# Fitting a helical minibinder to Skp

How does a small protein grip a surface made largely of polar side chains? That is the problem at this site on the outer membrane chaperone Skp (OmpH) from Porphyromonas, where helices rich in glutamine and charged residues also expose some tyrosines, leucines and methionines. All structures and binding effects described here are predicted by computation; none was measured in a laboratory.

The target sequence: MNQKSILLLSLLVASLLFGSCQKKQSDGQPATSEPLTETTPTSDHTLKIGVVSLDSLYKNYEYYTQANKQIEAQLKRNQQTLANKAQKAQEAYASYMEKAQKGLFTSQAQVDAEEKRITAMQQEGAQLEQRYAEEAMKVQADAQKALHDEVVAQLKAFNADKKYDLILTSAGLEGVMYAGESFDITQEVLDFLNAAYKAKAKETKK

The starting binder, with two helices and 67 residues: MEELIEFLEKELEKLLKEIIKFLREIKKAKNPKIKKFAIKLLQILMRRFLRLAKYAQIVLQFFNFFV

Predicted complex (target, then binder):
């Protein structure tokens, strides 16, 4: 279930962090002065890393789950519109077949006009279906971007005391493959995010 | 999500039944003009079925991400 395009965003962040680690290693002491490196230890500098389960964010972050409910309702309404149009086209075809079988058409022009009408109804449905499919992809992509931007903004506030140097996401096989339990800050982040969401929703209603 | 998926399942079933009905009508049709028209409409219905199946796949990937 971790095959959605959100995993691609997690990979991009991880790639940037990996590159930074490589450059810091290359910025180490020059080889010609290596004995002196032991007089300036970096033992007081420890990376503070937090890991957040992306799957838990998607399931439990109310900002995202409420946005998804609204999207689902829109997608359902669009499909109901298509179903109604399909039903009307089917009824028109059934009427055409009945008239053709009973010899109720009075001219070839009448037959041709009805056939053109039924074809136009079906083609209208197909064009609308294409438009709704494109709209669905855009709405879903926009929701994923909005989630990413909101989480990034909230993490700046969450980490305002600079408790963490890095906050990483875990996402299936393409993200962090292992993190000890001491690195897992998922629930703490979720609590912050949901508290911020609820506070913002309360202010809007006032 | 379950409500939308259930709706899509029902619509896919309805489209498939209509496609089968058109196949039967084409098989029984003796009038070449009616047969040709039914084949044209069947091709439209088959494309609609494939597009609706693709749409259901998109919905499942997006909303079924967190089973």
């Amino acid at each position: 279930m971790n095959q959605k395009s959100i995993l691609l965003l997690s990979l991009l962040v991880a790639s940037l962090l990996f590159g930074s680690c490589q450059k810091k290693q290359s910025d180490g002491q020059p080889a010609t002065s290596e004995p002196l490196t032991e007089t300036t230890p970096t033992s007081d500098h420890t990376l503070k890393i937090g890991v957040v389960s992306l799957d838990s964010l998607y399931k439990n972050y109310e900002y995202y789950t409420q946005a998804n409910k609204q999207i689902e309702a829109q997608l359902k309404r669009n499909q109901q519109t298509l179903a109604n149009k399909a039903q009307k086209a089917q009824e028109a075809y059934a009427s055409y077949m009945e008239k053709a079988q009973k010899g109720l058409f009075t001219s070839q022009a009448q037959v041709d006009a009805e056939e053109k009408r039924i074809t136009a109804m079906q083609q209208e449905g197909a064009q609308l279906e294409q438009r709704y499919a494109e709209e669905a992809m855009k709405v879903q992509a926009d929701a994923q971007k909005a989630l990413h931007d909101e989480v990034v903004a909230q993490l700046k506030a969450f980490n305002a005391d600079k408790k963490y140097d890095l906050i990483l996401t875990s996402a299936g096989l393409e993200g962090v493959m292992y993190a000890g339990e001491s690195f897992d800050i998922t629930q703490e982040v979720l609590d912050f995010l949901n508290a911020a969401y609820k506070a913002k929703a309360k202010e809007t209603k006032k | 999500m379950e409500e939308l998926i259930e709706f899509l399942e029902k619509e896919l079933e309805k489209l498939l039944k209509e496609i089968i009905k058109f196949l039967r009508e084409i098989k029984k049709a003796k009038n070449p003009k009616i047969k040709k028209f039914a084949i044209k409409l069947l091709q439209i219905l088959m494309r609609r079925f494939l597009r609706l199946a693709k749409y259901a796949q998109i919905v499942l990937q997006f909303f079924n991400f967190f089973v």

Each round mutates the template, the best design so far, and is judged against it.

## F65I+V67Q

What do F65I+V67Q do at the binder's C-terminus? Predicted affinity is about the same, so the template stays. Isoleucine rests against target Y58 as phenylalanine did, while Q67 loses the valine's faint contact with target K59.

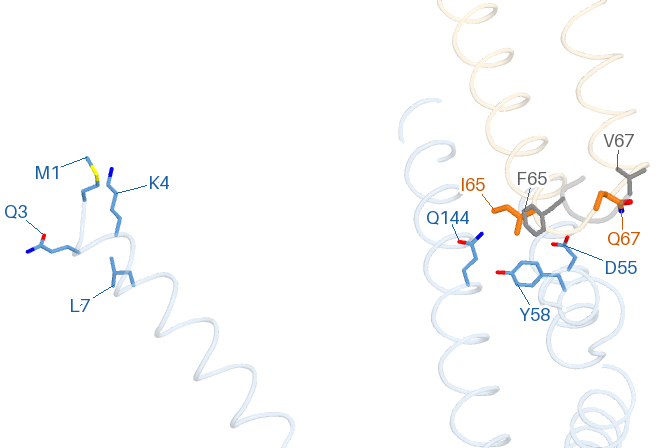
F65I+V67Q near target D55, Y58 and Q144, with old side chains gray, new ones orange and target residues blue. Throughout, dashed lines are the polar contacts of just the one model drawn; the description keeps to bonds found in a majority of the models.

## F65L

How does leucine fare in the same place? F65L leaves predicted binding essentially unchanged and is not kept. L65 has no lasting contact with Skp, suggesting that the original contact with target Y58 contributes little.

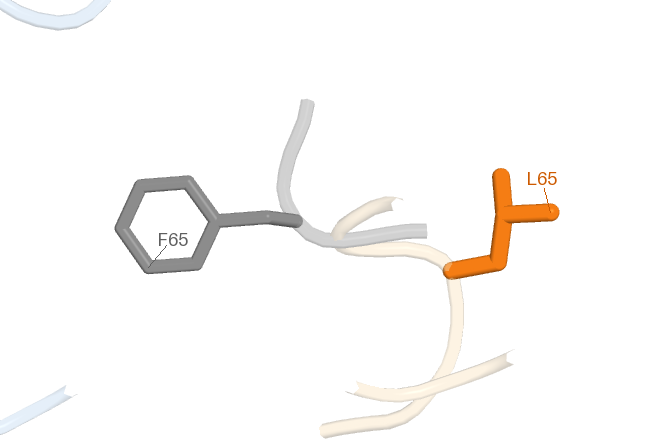
F65L, with the old binder overlaid on the new pose and no target residue near enough to draw.

## E18A

What follows from trimming a glutamate in helix 1? E18A is predicted to bind about as well, and the template stands. E18 lies against target Q90, which alanine only grazes, so this contact seems dispensable.

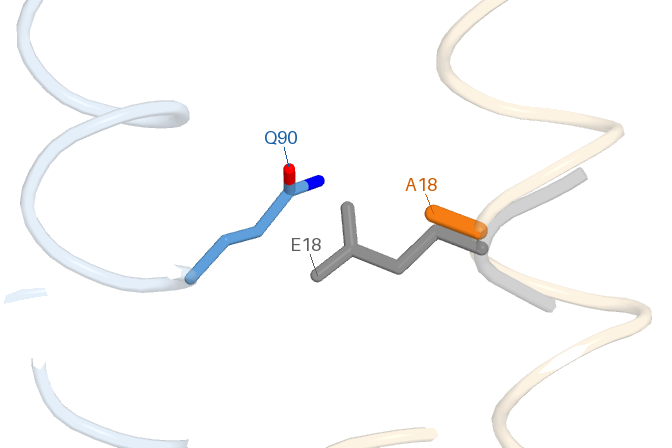
E18A beside target Q90.

## K33R

Does it matter which positive residue sits early in helix 2? K33R is expected to enhance affinity and becomes the template. Lysine forms a salt bridge with target D112. Arginine keeps it, adds one with E115 and leans on V111. Its broad guanidinium group probably suits these neighbouring acids, though contacts also change elsewhere: binder I34 gains target A100, while binder F65 and F66 leave Y58.

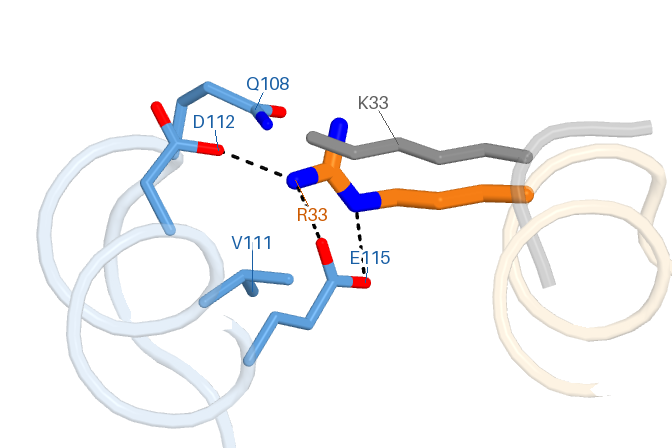
K33R with target Q108, V111, D112 and E115.

## F62I

What happens when isoleucine replaces a ring late in helix 2? With F62I, predicted affinity holds level, and the mutation is left behind. Both side chains sit against target Q140, a contact that apparently needs no aromatic ring.

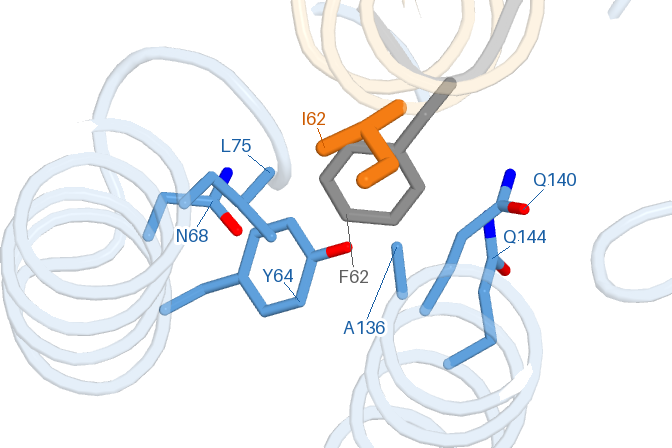
F62I among target Y64, N68, Q140 and Q144.

## E25A

How does the binder respond to E25A in helix 1? Predicted binding hardly moves, so E25 stays. In this template the glutamate only brushes target Y93, and alanine has no regular partner, so there was probably little to lose.

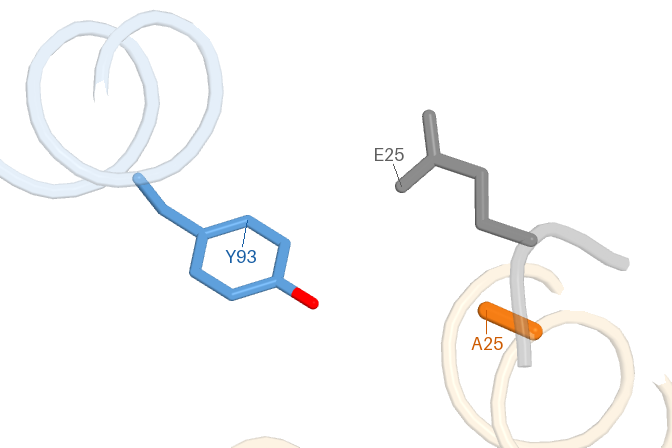
E25A next to target Y93.

## R33Q+R51S

What if both of these helix 2 arginines become neutral? R33Q+R51S is predicted to bind better, and both mutations enter the template. Q33 replaces the salt bridges with hydrogen bonds to target D112 and E115, and also bonds to Q108. R51 only skims target A126, E129 and Q130, whereas the small serine settles against E129. Binder I44 also gains target Q123. This round alone cannot divide the credit between the mutations.

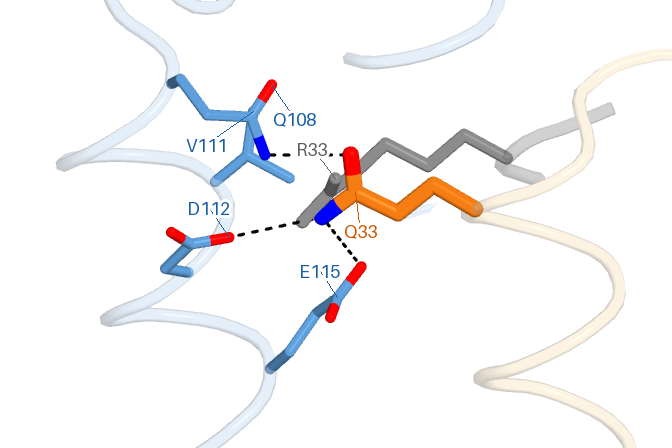
R33Q with target Q108, V111, D112 and E115.

## F37R

What does arginine do at position 37, near the target's acidic patch? With F37R, predicted binding is far weaker, and the template is retained. F37 nestles among target Y93, Y96, E115 and I118. The mutant cannot be placed on Skp with confidence, so its contacts are unknown. Most likely, a charged group is a poor substitute for a ring in this largely hydrophobic spot.

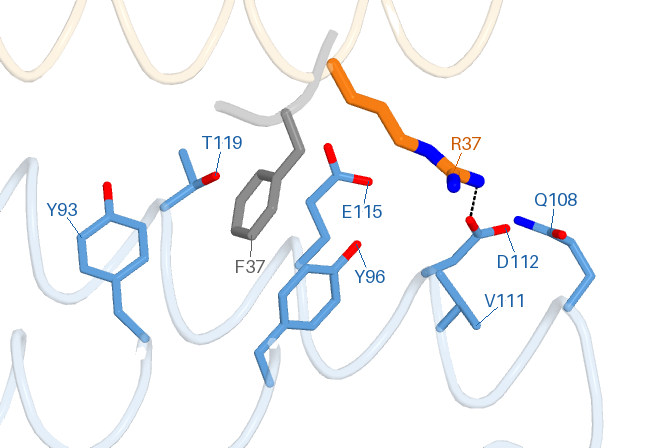
F37R with target Y93, Y96, D112 and E115.

## F49P

What comes of proline in the middle of helix 2? F49P is expected to reduce affinity and is dropped. Neither residue has a stable contact with Skp, yet the binder shifts position. Proline lacks the amide hydrogen used in helical hydrogen bonding, so it may distort the helix that carries much of the interface.

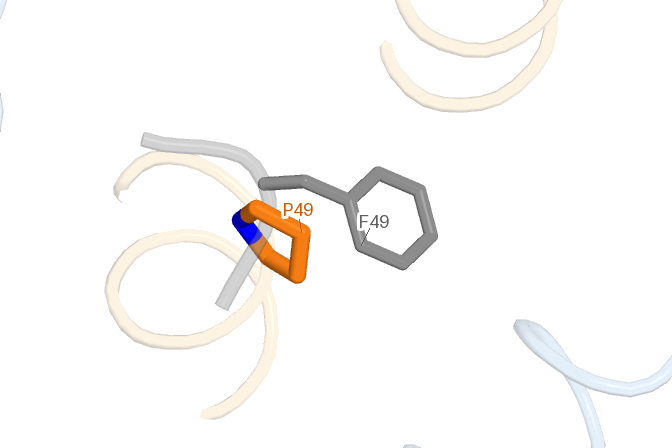
F49P, with the old binder superimposed on the new pose and no target residue close enough to show.

## I44V

How does shortening a helix 2 isoleucine by one carbon play out? I44V is expected to be a much weaker binder, so I44 remains. Isoleucine reaches target Q122 and Q123, but valine reaches only Q122, and binder Y55 also loses target Y132. A close fit against the glutamines may matter, although these modest changes do not fully explain so large an effect.

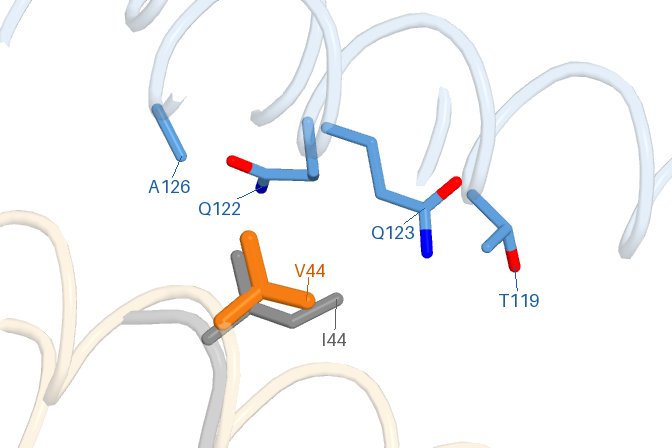
I44V among target T119, Q122, Q123 and A126.

## Y55H

What does a smaller ring do farther along helix 2? Predicted affinity is higher with Y55H, which joins the template. Tyrosine hydrogen-bonds to the backbone of target L75 and touches L75, Q79, Y132, A133 and A136. Histidine keeps Q79 and A133 and hydrogen-bonds to Q79. Meanwhile binder R48 gains target L82 and G125, and binder S51 gains Q130. The compact, polar ring may let this stretch of helix seat better.

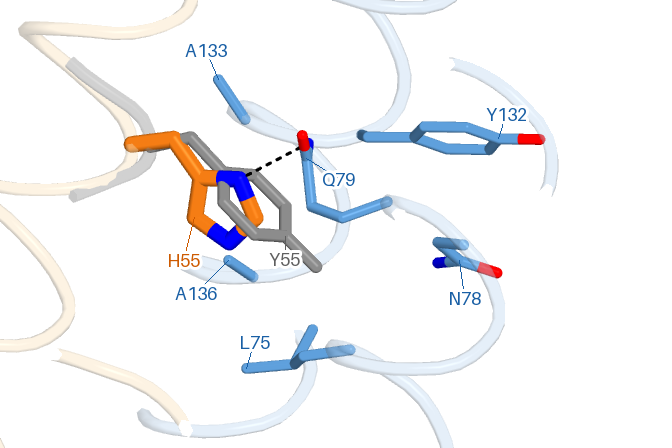
Y55H with target L75, Q79, Y132, A133 and A136.

## S51R

What happens when arginine returns to position 51? S51R is predicted to bind worse, and serine stays. S51 sits against target E129 and Q130. Arginine hydrogen-bonds to Q130 but loses E129, and the binder moves, with its L4 leaving target E72, L75 and K76 for M137 and Q140. The long side chain seems to fit poorly, which suggests that R51S contributed to the earlier gain.

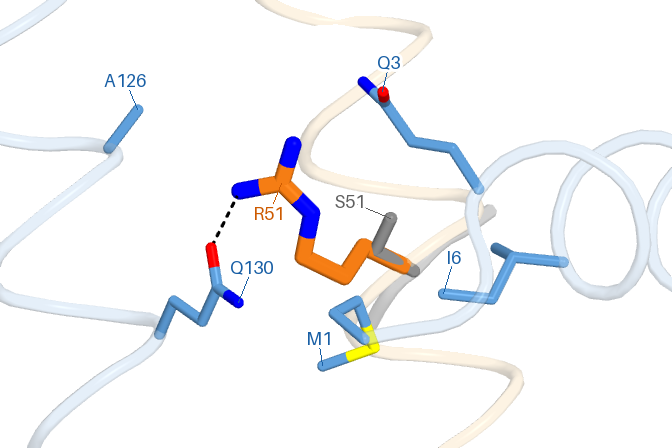
S51R near target A126 and Q130, with the old binder overlaid on the new pose.

## F65I

How does F65I behave alone in the current template? It is expected to leave affinity much as it is and is not adopted. Isoleucine makes fuller contact with target Y58 than the glancing phenylalanine, again suggesting that this contact matters little.

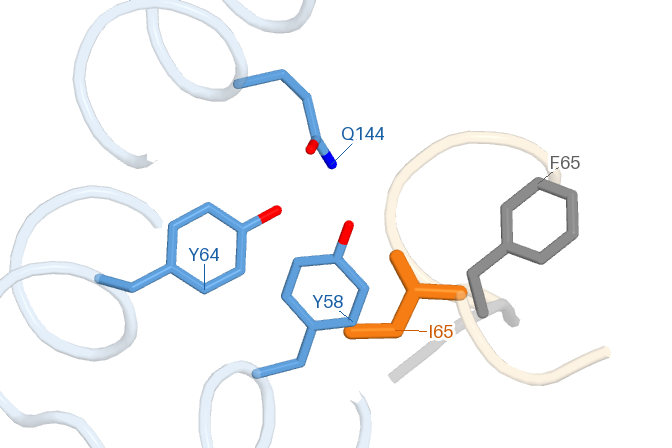
F65I with target Y58, Y64 and Q144.

## Q33R

What does restoring the charge at position 33 do? Predicted binding is comparable with Q33R, so the template keeps glutamine. Hydrogen bonds to target Q108, D112 and E115 give way to salt bridges with D112 and E115 and contact with V111. Either arrangement appears to serve, further pointing to R51S as the source of the paired mutations' gain.

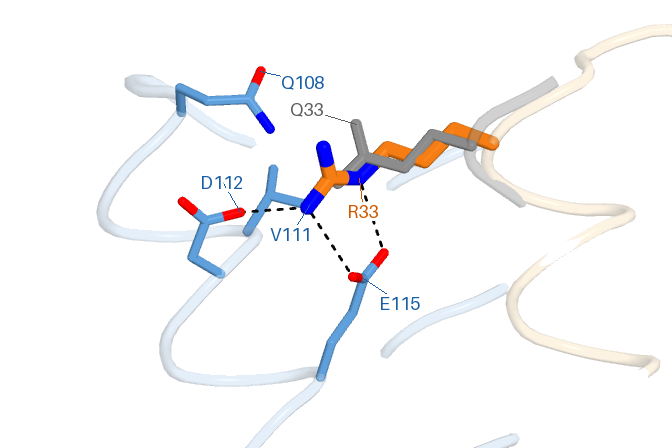
Q33R with target Q108, V111, D112 and E115.

## I34V

What about valine at the neighbouring position? Predicted affinity is lower for I34V, which is set aside. Isoleucine rests on target M97, and valine touches both M97 and Y96, but binder R48 loses target L82 and G125. The shorter side chain may change how the helix sits, at a cost farther along.

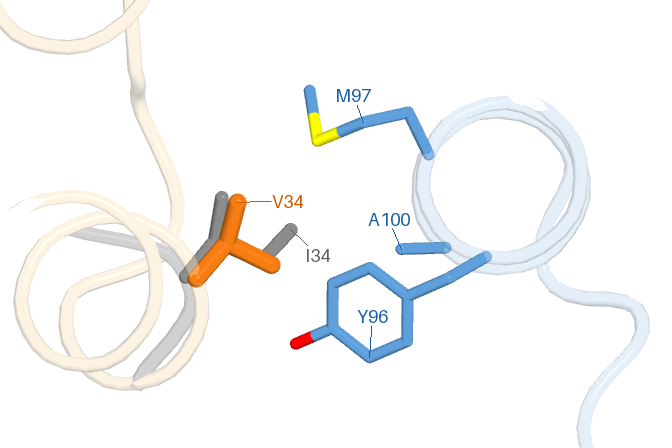
I34V with target Y96, M97 and A100.

## L45Q

How does a polar residue fare midway along helix 2? L45Q is expected to be a weaker binder and is not carried forward. Glutamine contacts target Q122 more fully than leucine does, but binder L4, F7 and L8 lose target K76, Q80 and Q79, respectively. Leucine may help hold the binder's helices together, keeping helix 1 in place.

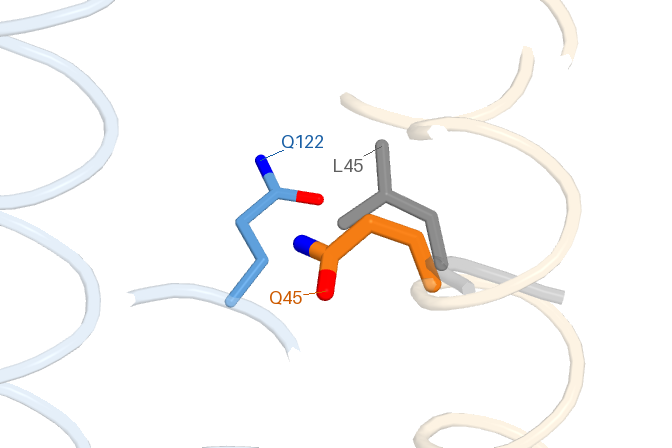
L45Q beside target Q122.

## F62Y

What does adding a hydroxyl to F62 do? F62Y makes no clear difference to predicted affinity, and the template stands. Phenylalanine lies against target Y64, N68, Q140 and Q144. Tyrosine hydrogen-bonds to Y64 and N68 and keeps Q140, but loses Q144. The new bonds may merely offset lost packing and the cost of shedding water.

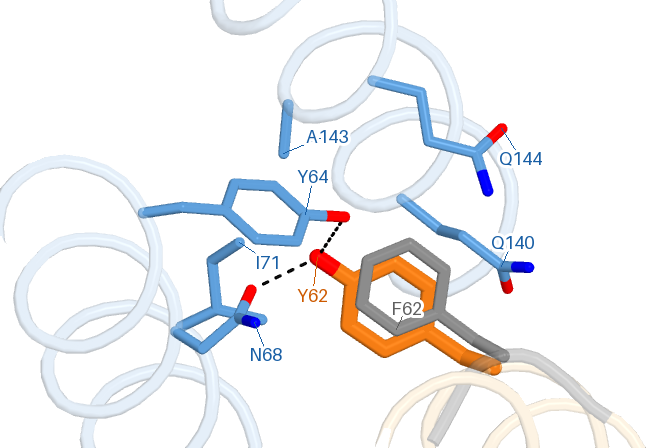
F62Y among target Y64, N68, Q140 and Q144.

## The resulting design

The best design carries K33Q+R51S+Y55H. It is predicted to bind far better than the starting binder, and its interface is modelled with confidence.

Its sequence: MEELIEFLEKELEKLLKEIIKFLREIKKAKNPQIKKFAIKLLQILMRRFLSLAKHAQIVLQFFNFFV

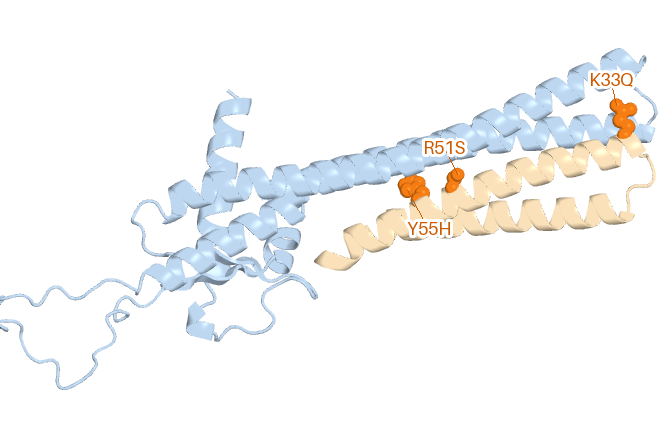
The final complex, with the target pale blue, the binder pale orange and side chains that differ from the start as orange spheres.

## What Skp wants from a binder

The predictions favor a hydrophobic stretch on binder helix 2: I34 against target M97, F37 among Y93, Y96 and I118, and I44 against Q122 and Q123. Around it they favor polar residues of suitable size: glutamine or arginine at 33 for target D112 and E115, a small serine at 51 beside E129 and Q130, and histidine at 55 bonded to Q79. Binder L4, F7 and L8 extend the modelled interface along target E72 to Q80.

Positions 18, 25, 62 and 65 tolerate the substitutions tried. The predictions argue against arginine at 37 or 51, valine at 34 or 44, glutamine at 45 and proline at 49. Throughout, a new local contact is a poor guide to predicted affinity unless the rest of the binder stays well seated.